User: The target is an XRE family transcriptional regulator from Bacteroidota, possibly a single domain of it.

Target sequence: MDEIYKTKAIFRIEYELIFNIKGLRGERGWSQEVLSGKMGLAENFVGKCESLDQPEKYNLRHLGILKKVFGLKSLDDFFPNGIPKDEQIVIHYKKYLRKRLTGLIRN

Starting antibody Fv: VH: EVQLVESGGGLVQPGGSLRLSCAASGFTISENIMHWVRQAPGKGLEWVAYIIAAEGYTSYADSVKGRFTISADTSKNTAYLQMNSLRAEDTAVYYCARDDDDGDHYFDYWGQGTLVTVSS VL: DIQMTQSPSSLSASVGDRVTITCRASQSTGFYLAWYQQKPGKAPKLLIYSFGKLASGVPSRFSGSRSGTDFTLTISSLQPEDFATYYCQQYYPFDNIWTFGQGTKVEIK

Predicted starting complex, target first:
């Protein structure tokens, strides 16, 4: 029996960063592809970062680019509620959807 | 066409139990998150619980934790809310709502609601 | 928990008026805010998600905006069918808790 949902352990800060960058592009009405282009990267880059099934992650260089692309005053703007607790969380997410950041935190 | 139909509400004494049903049509609950949200008469909305129907994974508001149990029968495309140890403050219209888990967790479809009255 | 404070709790307006309802979050929700419309005896209906995106079938006279933790629902020209109670709702994913504002009732003047 194929499962529709999967679980993945991820550090909370990494998950929050992905979610907050998704929020920043959403405020501007930008698709994943539009943001990838504004970063000067392959069109599927942001989509891969937002996918829990893909290994791509934002690194420090990307945050520098994104700060400029979003017009942010400080890197703190990627974490509007502050740096999260240093912990792993378990995300419960849909594997088969093309939409990538779908999970709920599971304890 | 997406529809949610709640049933099972009624009058019950404090300390009693009641089981609500939410029959879904136009989509499969196994691909969705199902929520219960309640509204006391003349008051605002309060989230109660969710279930990831495919997995049986659940979460509850603190106000109902330990007293209410959400469940799902994917073969009947129906979610349930078992309410035990009912109190007067549980008096409300109970809505089921769909969260299609499309990257965001807002409620795109709601049932008509079913009234639960807890009174001696 | 993130608390949502709506203002005003009620207002009176005439058909054609511009109506503005505000909702303040106790901490950042990012863009993860929805607005619902509820008429008496009916279930809530989704109007807006992601603070400013209209749900399917919602008239363009409805709009949403954000400034920090303050969210605004605007009805540019109030119609007879818009007299209802409006709720904001945060769905910021990291708390596994969904909270609503207390509601704003829009009544005929």
């Amino acid at each position: 029996m194929d499962e529709i949902y999967k679980t993945k352990a991820i550090f909370r800060i990494e998950y929050e960063l992905i979610f907050n960058i998704k929020g920043l592009r959403g405020e501007r009405g930008w698709s994943q592809e539009v943001l990838s282009g504004k970063m000067g990267l392959a069109e599927n880059f942001v989509g891969k970062c937002e996918s829990l099934d893909q290994p791509e992650k934002y690194n420090l260089r990307h945050l520098g680019i994104l700060k400029k692309v979003f017009g942010l005053k400080s890197l703190d703007d990627f974490f509007p509620n502050g740096i999260p607790k240093d912990e792993q969380i378990v995300i419960h997410y849909k594997k088969y959807l093309r939409k990538r950041l779908t999970g709920l935190i599971r304890n | 066409e997406v529809q949610l139909v709640e049933s099972g509400g009624g009058l019950v004494q404090p300390g009693g139990s009641l089981r609500l049903s939410c029959a879904a049509s136009g989509f499969t609950i196994s691909e969705n998150i199902m929520h219960w949200v309640r509204q006391a008469p003349g008051k605002g909305l309060e989230w109660v619980a969710y279930i990831i129907a495919a997995e049986g994974y659940t979460s509850y508001a603190d106000s109902v934790k330990g007293r209410f149990t959400i469940s799902a029968d994917t073969s009947k495309n129906t979610a349930y809310l078992q309410m035990n140890s009912l109190r007067a403050e549980d008096t409300a219209v109970y809505y089921c709502a769909r969260d299609d888990d499309d990257g965001d967790h807002y409620f795109d479809y709601w049932g008509q609601g079913t009234l639960v009255t807890v009174s001696s | 928990d993130i608390q949502m404070t709506q203002s005003p709790s009620s207002l009176s307006a005439s058909v054609g008026d511009r109506v503005t309802i505000t909702c303040r979050a106790s901490q950042s929700t990012g863009f993860y805010l929805a607005w619902y419309q509820q008429k008496p005896g009916k279930a809530p209906k989704l109007l807006i998600y992601s603070f400013g995106k209209l749900a399917s079938g919602v008239p363009s006279r409805f709009s949403g905006s954000r400034s920090g933790t303050d969210f605004t629902l605007t009805i540019s020209s109030l119609q007879p069918e818009d007299f209802a109670t409006y709720y904001c709702q945060q769905y910021y994913p990291f708390d596994n808790i969904w909270t609503f504002g207390q509601g704003t009732k829009v009544e005929i003047k």

How does the antibody sit?

Expert: All structures here are models, and every effect on binding is predicted from them, not measured. Numbering runs sequentially along each chain.

VH mainly covers the target's strands. VH I33, Y50, I52 and H105 surround target L104, with VH I52 also reaching target Y5 and H92, while the backbones of VH E31 and D100 hydrogen-bond to target K94. VL mainly covers a helical face: VL Y32, P93 and F94 gather around target F19, and VL F31 lies over target G23, G26 and E27. VL S28 meets the target loop at P80 and N81, and VL N96 bonds to the backbone of target I105.

User: What does VH I52T + VH D101R + VL P93I do?

Expert: It is predicted to bind much worse than the start. No reliable pose emerges, so only the old contacts offer clues. Threonine brings less hydrophobic surface to target Y5, H92 and L104. Arginine replaces an aspartate bonded to target Y5, putting positive charge beside target K94, and VL loses a rigid proline against target F19. Any could contribute.

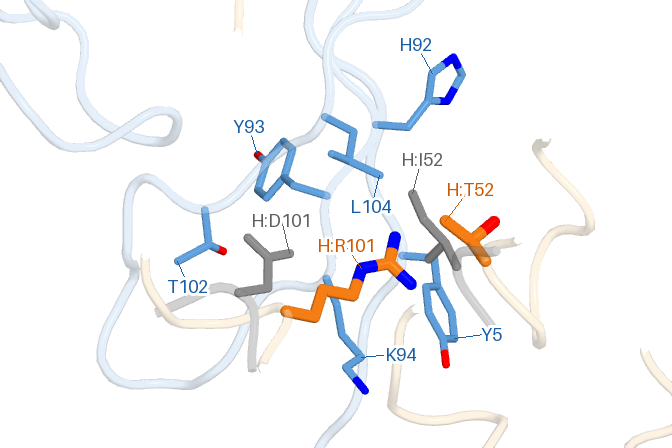
VH D101R and I52T near target Y5, H92, K94 and L104, with old side chains gray, new ones orange and target residues blue. Each close-up shows one of several predicted models, with close polar atoms joined by dashes; some don't hold up in repeat predictions, and the text doesn't count them.

User: And VH N32W + VH G103V + VL F31N?

Expert: Predicted affinity is far lower, and the complex cannot be placed with confidence. Both VH positions only graze the target beforehand, so larger side chains may crowd it or distort their loops. VL F31 also gives up its ring, but the effects cannot be separated here.

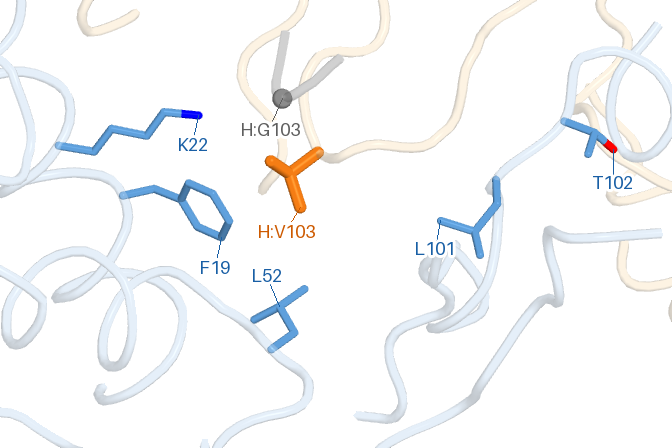
VH G103V near target F19, K22, L101 and T102.

User: How about VH I33P + VH D102E + VL F51D?

Expert: This design is predicted to bind worse, with an uncertain pose. Proline replaces a side chain touching target L104 and restricts the backbone, while VL D51 could bring negative charge near target E27. VH D102 only brushes target T102 to begin with.

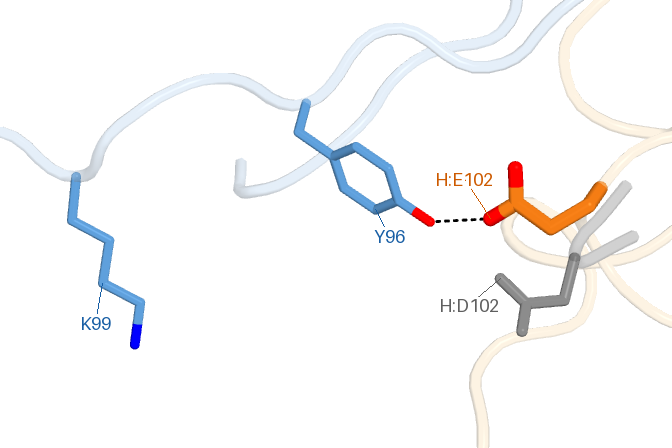
VH D102E near target Y96 and K99.

User: What happens with VH H105Y + VL S28T + VL F31T?

Expert: Predicted affinity is much lower. Without a dependable pose, I can only say what is at risk: the bond from VH H105 to the backbone of target G103, the fit of VL S28 against target P80, and the cover VL F31 gives the helix.

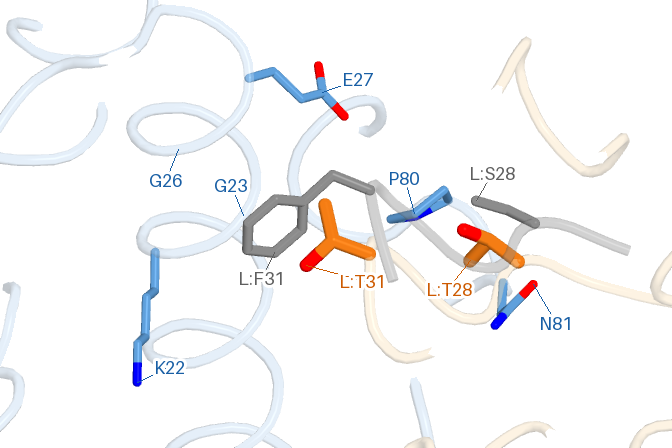
VL S28T and F31T near target G23, G26, E27, P80 and N81.

User: And VH E31L + VH A54S + VL T29V?

Expert: This one is predicted to bind better and becomes the running best. VH L31 keeps the backbone bond to target K94 and adds a hydrophobic contact with target I4, a plausible benefit. VH S54 touches target Y5 more lightly than alanine does, VL 29 makes no lasting contact either way, and VL F94 loses target I105. No single mutation can take the credit.

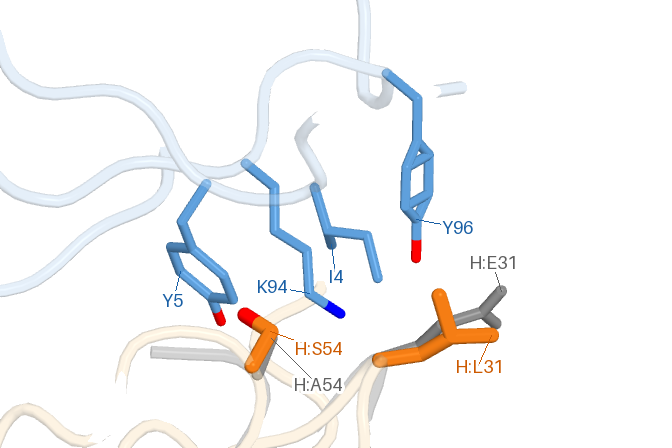
VH E31L and A54S near target I4, Y5 and K94.

User: What about VL F31N alone?

Expert: Predicted affinity is higher, so the mutation is carried forward. The ring lying over target K22, G23 and G26 gives way to an amide that bonds to the backbone of target G23 and rests against E27. Glycine leaves helix backbone accessible, which probably suits a small polar partner. VH E55 also gains a hydrogen bond to target H92, and VH D100 a salt bridge with target K94. The earlier loss involving VL F31N therefore more likely reflects its companions.

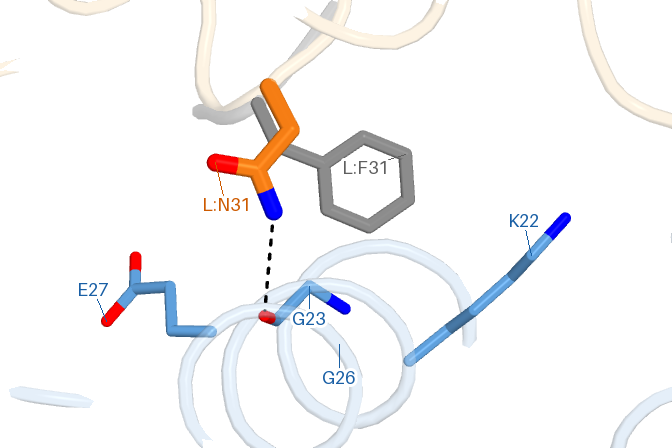
VL F31N near target K22, G23, G26 and E27.

User: How does VL S28K + VL Y32R + VL N96Q fare?

Expert: It is predicted to bind far worse than the running best, and its pose is unresolved. Long cationic side chains replace residues touching target P80 and F19, both nonpolar. Glutamine's extra carbon may also misplace the amide that bonds to the backbone of target I105.

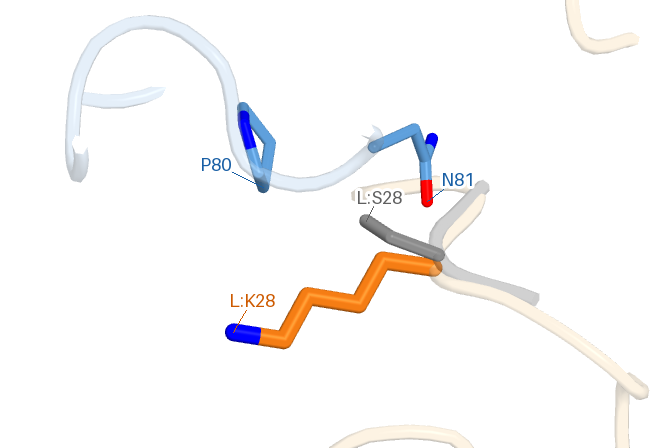
VL S28K near target P80 and N81.

User: And VH Y50K + VH E55R + VL S28V?

Expert: Predicted affinity is far lower, with no trustworthy pose. Lysine replaces an aromatic ring against target L104, arginine reverses the charge of a residue bonded to target H92, and valine adds branching beside target P80. Extra positive charge may be unwelcome near target K94 and R106.

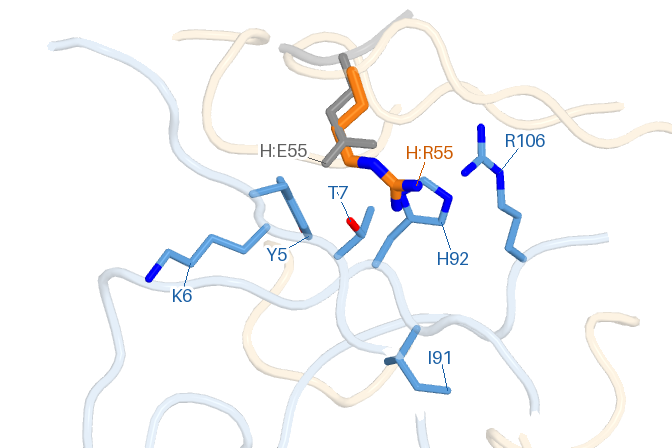
VH E55R, laid onto the earlier design's pose, near target Y5, K6, H92 and R106.

User: What does VL Q27S + VL S28N + VL N96D give?

Expert: A design predicted to bind much worse, whose placement is unclear. The first two mutations alter the residues meeting target P80 and N81. Aspartate resembles asparagine in shape but cannot normally donate a hydrogen bond, which may cost the link to the backbone of target I105.

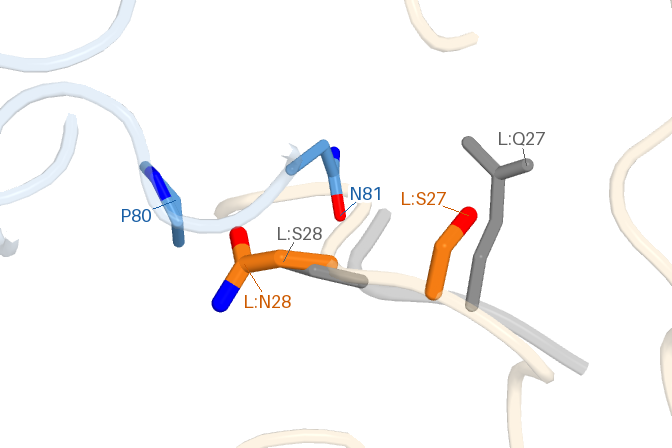
VL S28N and Q27S near target P80 and N81.

User: And VL L33R?

Expert: Predicted affinity is lower. Neither side chain steadily touches the target, so the effect looks indirect. This leucine usually points into the VL core, where arginine could displace nearby loops. VH G103 gains a backbone bond to target K22 and VL F51 reaches target G23 and G26, but VL N96 loses its bond to target I105 and VL W98 leaves target L104.

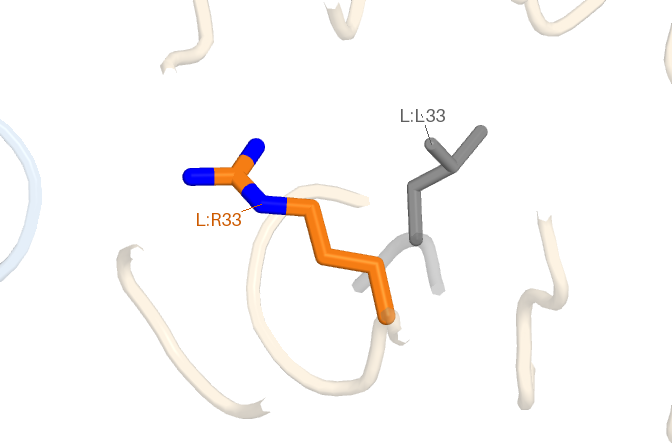
VL L33R, with no target residue close enough to draw.

User: How about VH I52M + VL Y32K + VL P93A?

Expert: It is predicted to bind far worse, and the models settle on no pose. Two residues touching target F19 change together, one becoming charged and the other losing its rigid ring. Methionine also puts a more flexible chain against target Y5 and H92. The blame cannot be divided.

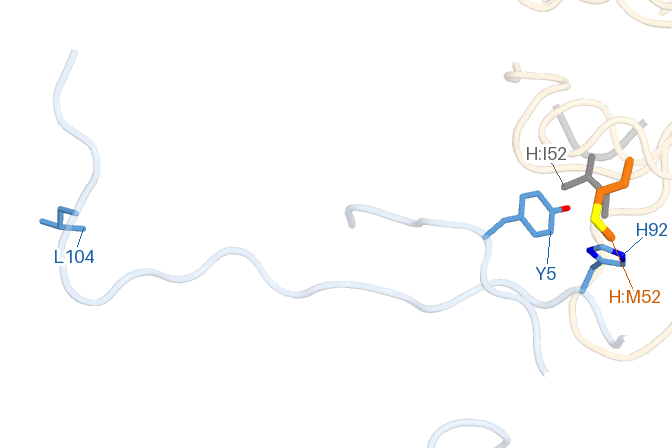
VH I52M near target Y5, H92 and L104.

User: And VH I33K + VH Y50W + VL N96D?

Expert: Predicted affinity is much lower, again without a reliable pose. Lysine brings charge to a hydrophobic contact with target Y5 and L104, tryptophan may crowd that same leucine, and aspartate again removes the amide at VL 96.

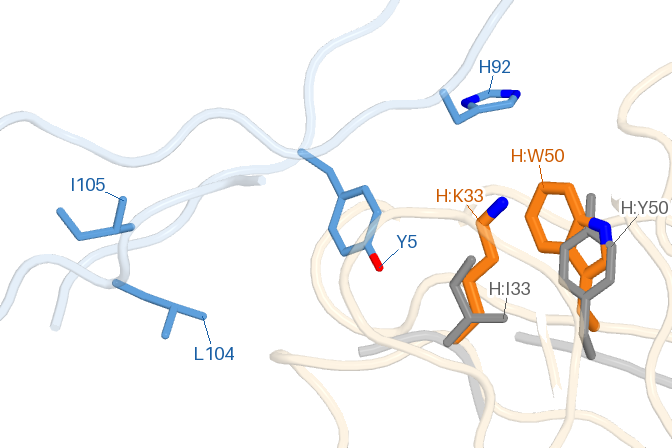
VH I33K and Y50W near target Y5, H92, L104 and I105.

User: What does VH E55I do?

Expert: It is predicted to bind much worse. Isoleucine touches target Y5 and H92 but cannot make glutamate's hydrogen bond to the histidine. VH I33 and Y50 also lose target L104, and VH Y57 loses target R106. A branched hydrophobic residue here seems to unsettle the neighboring contacts.

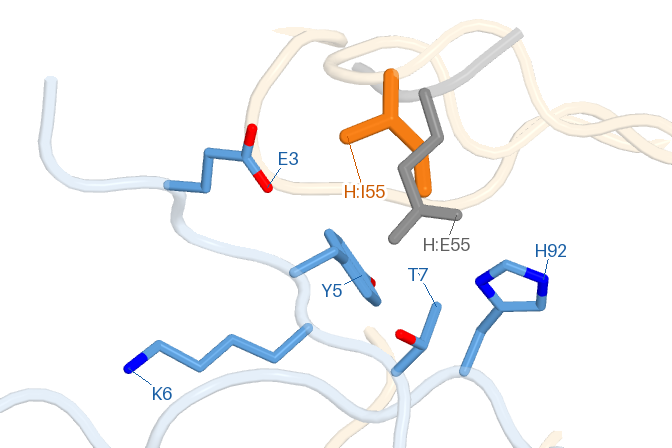
VH E55I near target Y5, K6 and H92.

User: And VH I52L + VH D102E + VL Y32A?

Expert: Predicted affinity is higher, making this the running best. VH L52 contacts target H92 and L104, where isoleucine contacts Y5 and H92. VL A32 still touches target F19, and VH E102 stays peripheral. The smaller alanine may let VL settle against the helix: VL N31 now bonds to the backbone of target K22, VL R66 bonds to that of G23, and VL F51 meets target G26.

VH Y57 loses its bond to target N107, and VH E55 loses target Y5 and H92. The H92 bond thus looks dispensable, and its loss may not fully explain VH E55I.

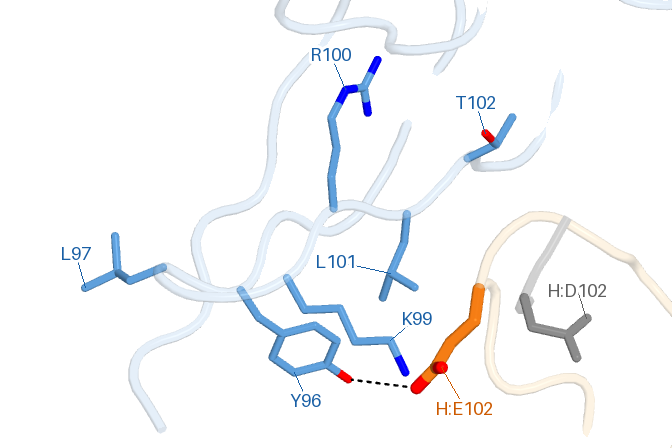
VH D102E near target K99, R100 and T102.

User: What about VL N31F + VL A32Y + VL L33R?

Expert: This design is predicted to bind far worse. The pose shifts, with VL F31 resting on target F19, K22 and G23 instead of bonding to the backbone, and VL Y32 touching target F19. VL R33 forms a salt bridge with target E27, and VH I33 and Y50 gain contacts. However, VL R66 and G68 lose their bonds to the helix, and VL Y92 leaves target F19. The restored rings, the arginine or both may disturb that fit.

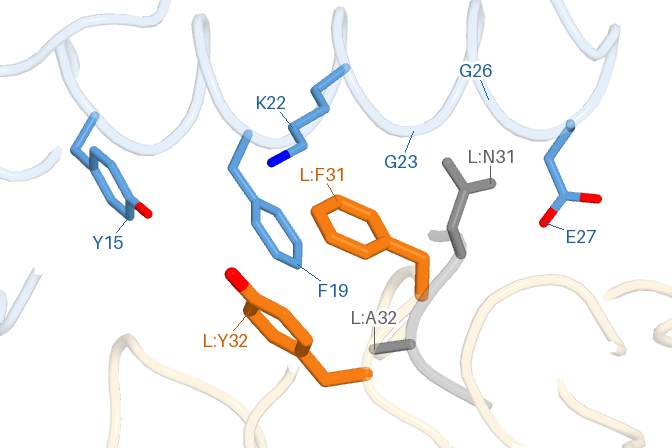
VL N31F and A32Y near target F19, K22, G23 and E27.

User: And VH S30F + VH Y50P + VL F94W?

Expert: Predicted affinity is much lower. VH P50 gives up tyrosine's contact with target L104. VL W94 keeps target R12, Y15 and E16 but trades F19 and I105 for I89, suggesting that the larger ring fits differently. VH 30 stays off the target, while VH E55 replaces VH Y57 against target H92. The lost hydrophobic contacts are a likely cause.

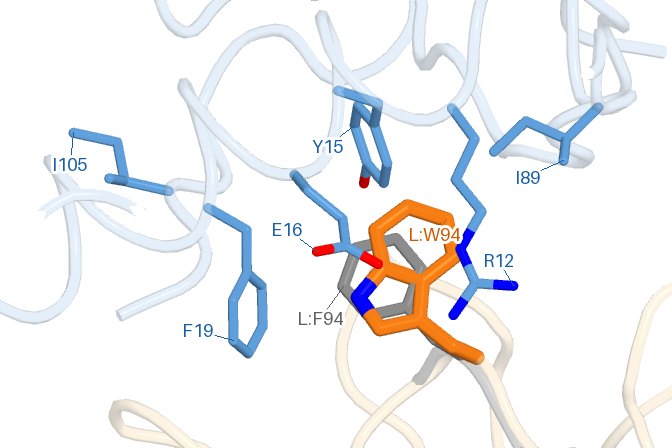
VL F94W near target Y15, E16, F19, I89 and I105.

User: How does VH L31E + VH D100W + VH E102D fare?

Expert: It is predicted to bind better and takes over as the running best. Two mutations restore starting residues. VH E31 touches target I4, so that contact does not require leucine. VH 31 and 100 keep their backbone bonds to target K94, and VH D102 remains marginal. Tryptophan shows no new contact, so the contacts leave this gain unexplained.

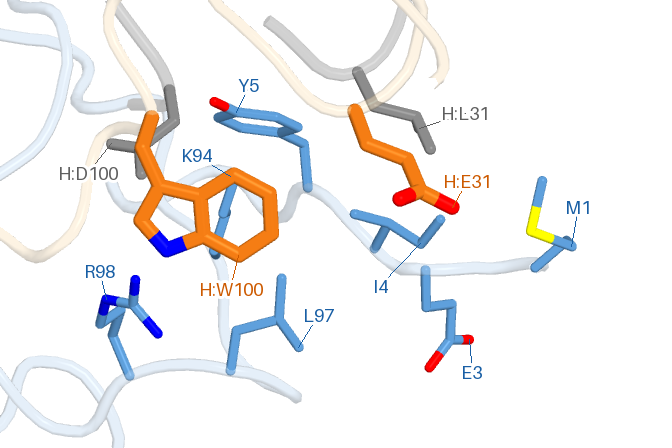
VH L31E and D100W near target I4, Y5, K94 and L97.

User: Which design is best overall?

Expert: That last one, which is predicted to bind far better than the start and has a confidently modeled interface. It carries VH I52L + VH A54S + VH D100W + VL T29V + VL F31N + VL Y32A.

Final sequence: VH: EVQLVESGGGLVQPGGSLRLSCAASGFTISENIMHWVRQAPGKGLEWVAYILASEGYTSYADSVKGRFTISADTSKNTAYLQMNSLRAEDTAVYYCARDWDDGDHYFDYWGQGTLVTVSS VL: DIQMTQSPSSLSASVGDRVTITCRASQSVGNALAWYQQKPGKAPKLLIYSFGKLASGVPSRFSGSRSGTDFTLTISSLQPEDFATYYCQQYYPFDNIWTFGQGTKVEIK

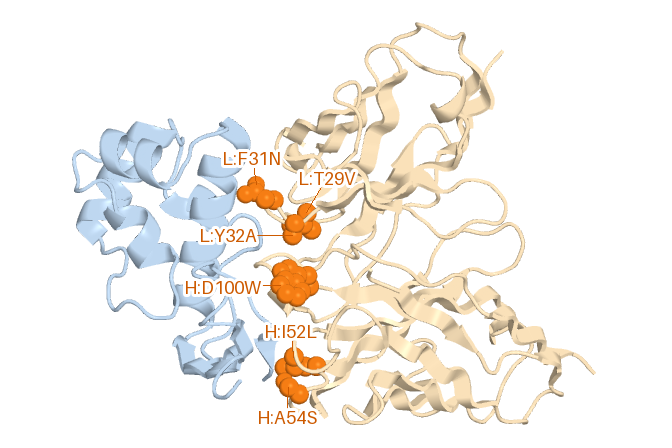
The final complex, with the target pale blue, the binder pale orange and side chains that differ from the start as orange spheres.

User: What does this target want from a binder?

Expert: The predictions favor hydrophobic cover on two patches. Target L104, Y5 and H92 take aliphatic residues at VH 33 and 52, flanked by tyrosines at VH 50 and 57 and histidine at VH 105. Target F19 and its neighbors take VL Y92, P93 and F94, with alanine sufficient at VL 32.

Around these patches, they favor well-placed hydrogen bonds: VL N31 and R66 to the helix backbone at target K22 and G23, VL N96 to the backbone of target I105, and VH D101 to target Y5. Target K94 and N81 engage the binder's backbone. Side chains at VH 31 and 100 can vary, whereas every design replacing VL S28 has lower predicted affinity.

The clearest things to avoid are isoleucine at VH 55 and arginine at VL 33, each unfavorable alone, and phenylalanine at VL 31, where asparagine is preferred. The predictions also disfavor positive charge on the hydrophobic patches, proline at VH 33 or 50, and replacing VL P93, F94 or N96, though that evidence comes only from combined mutations.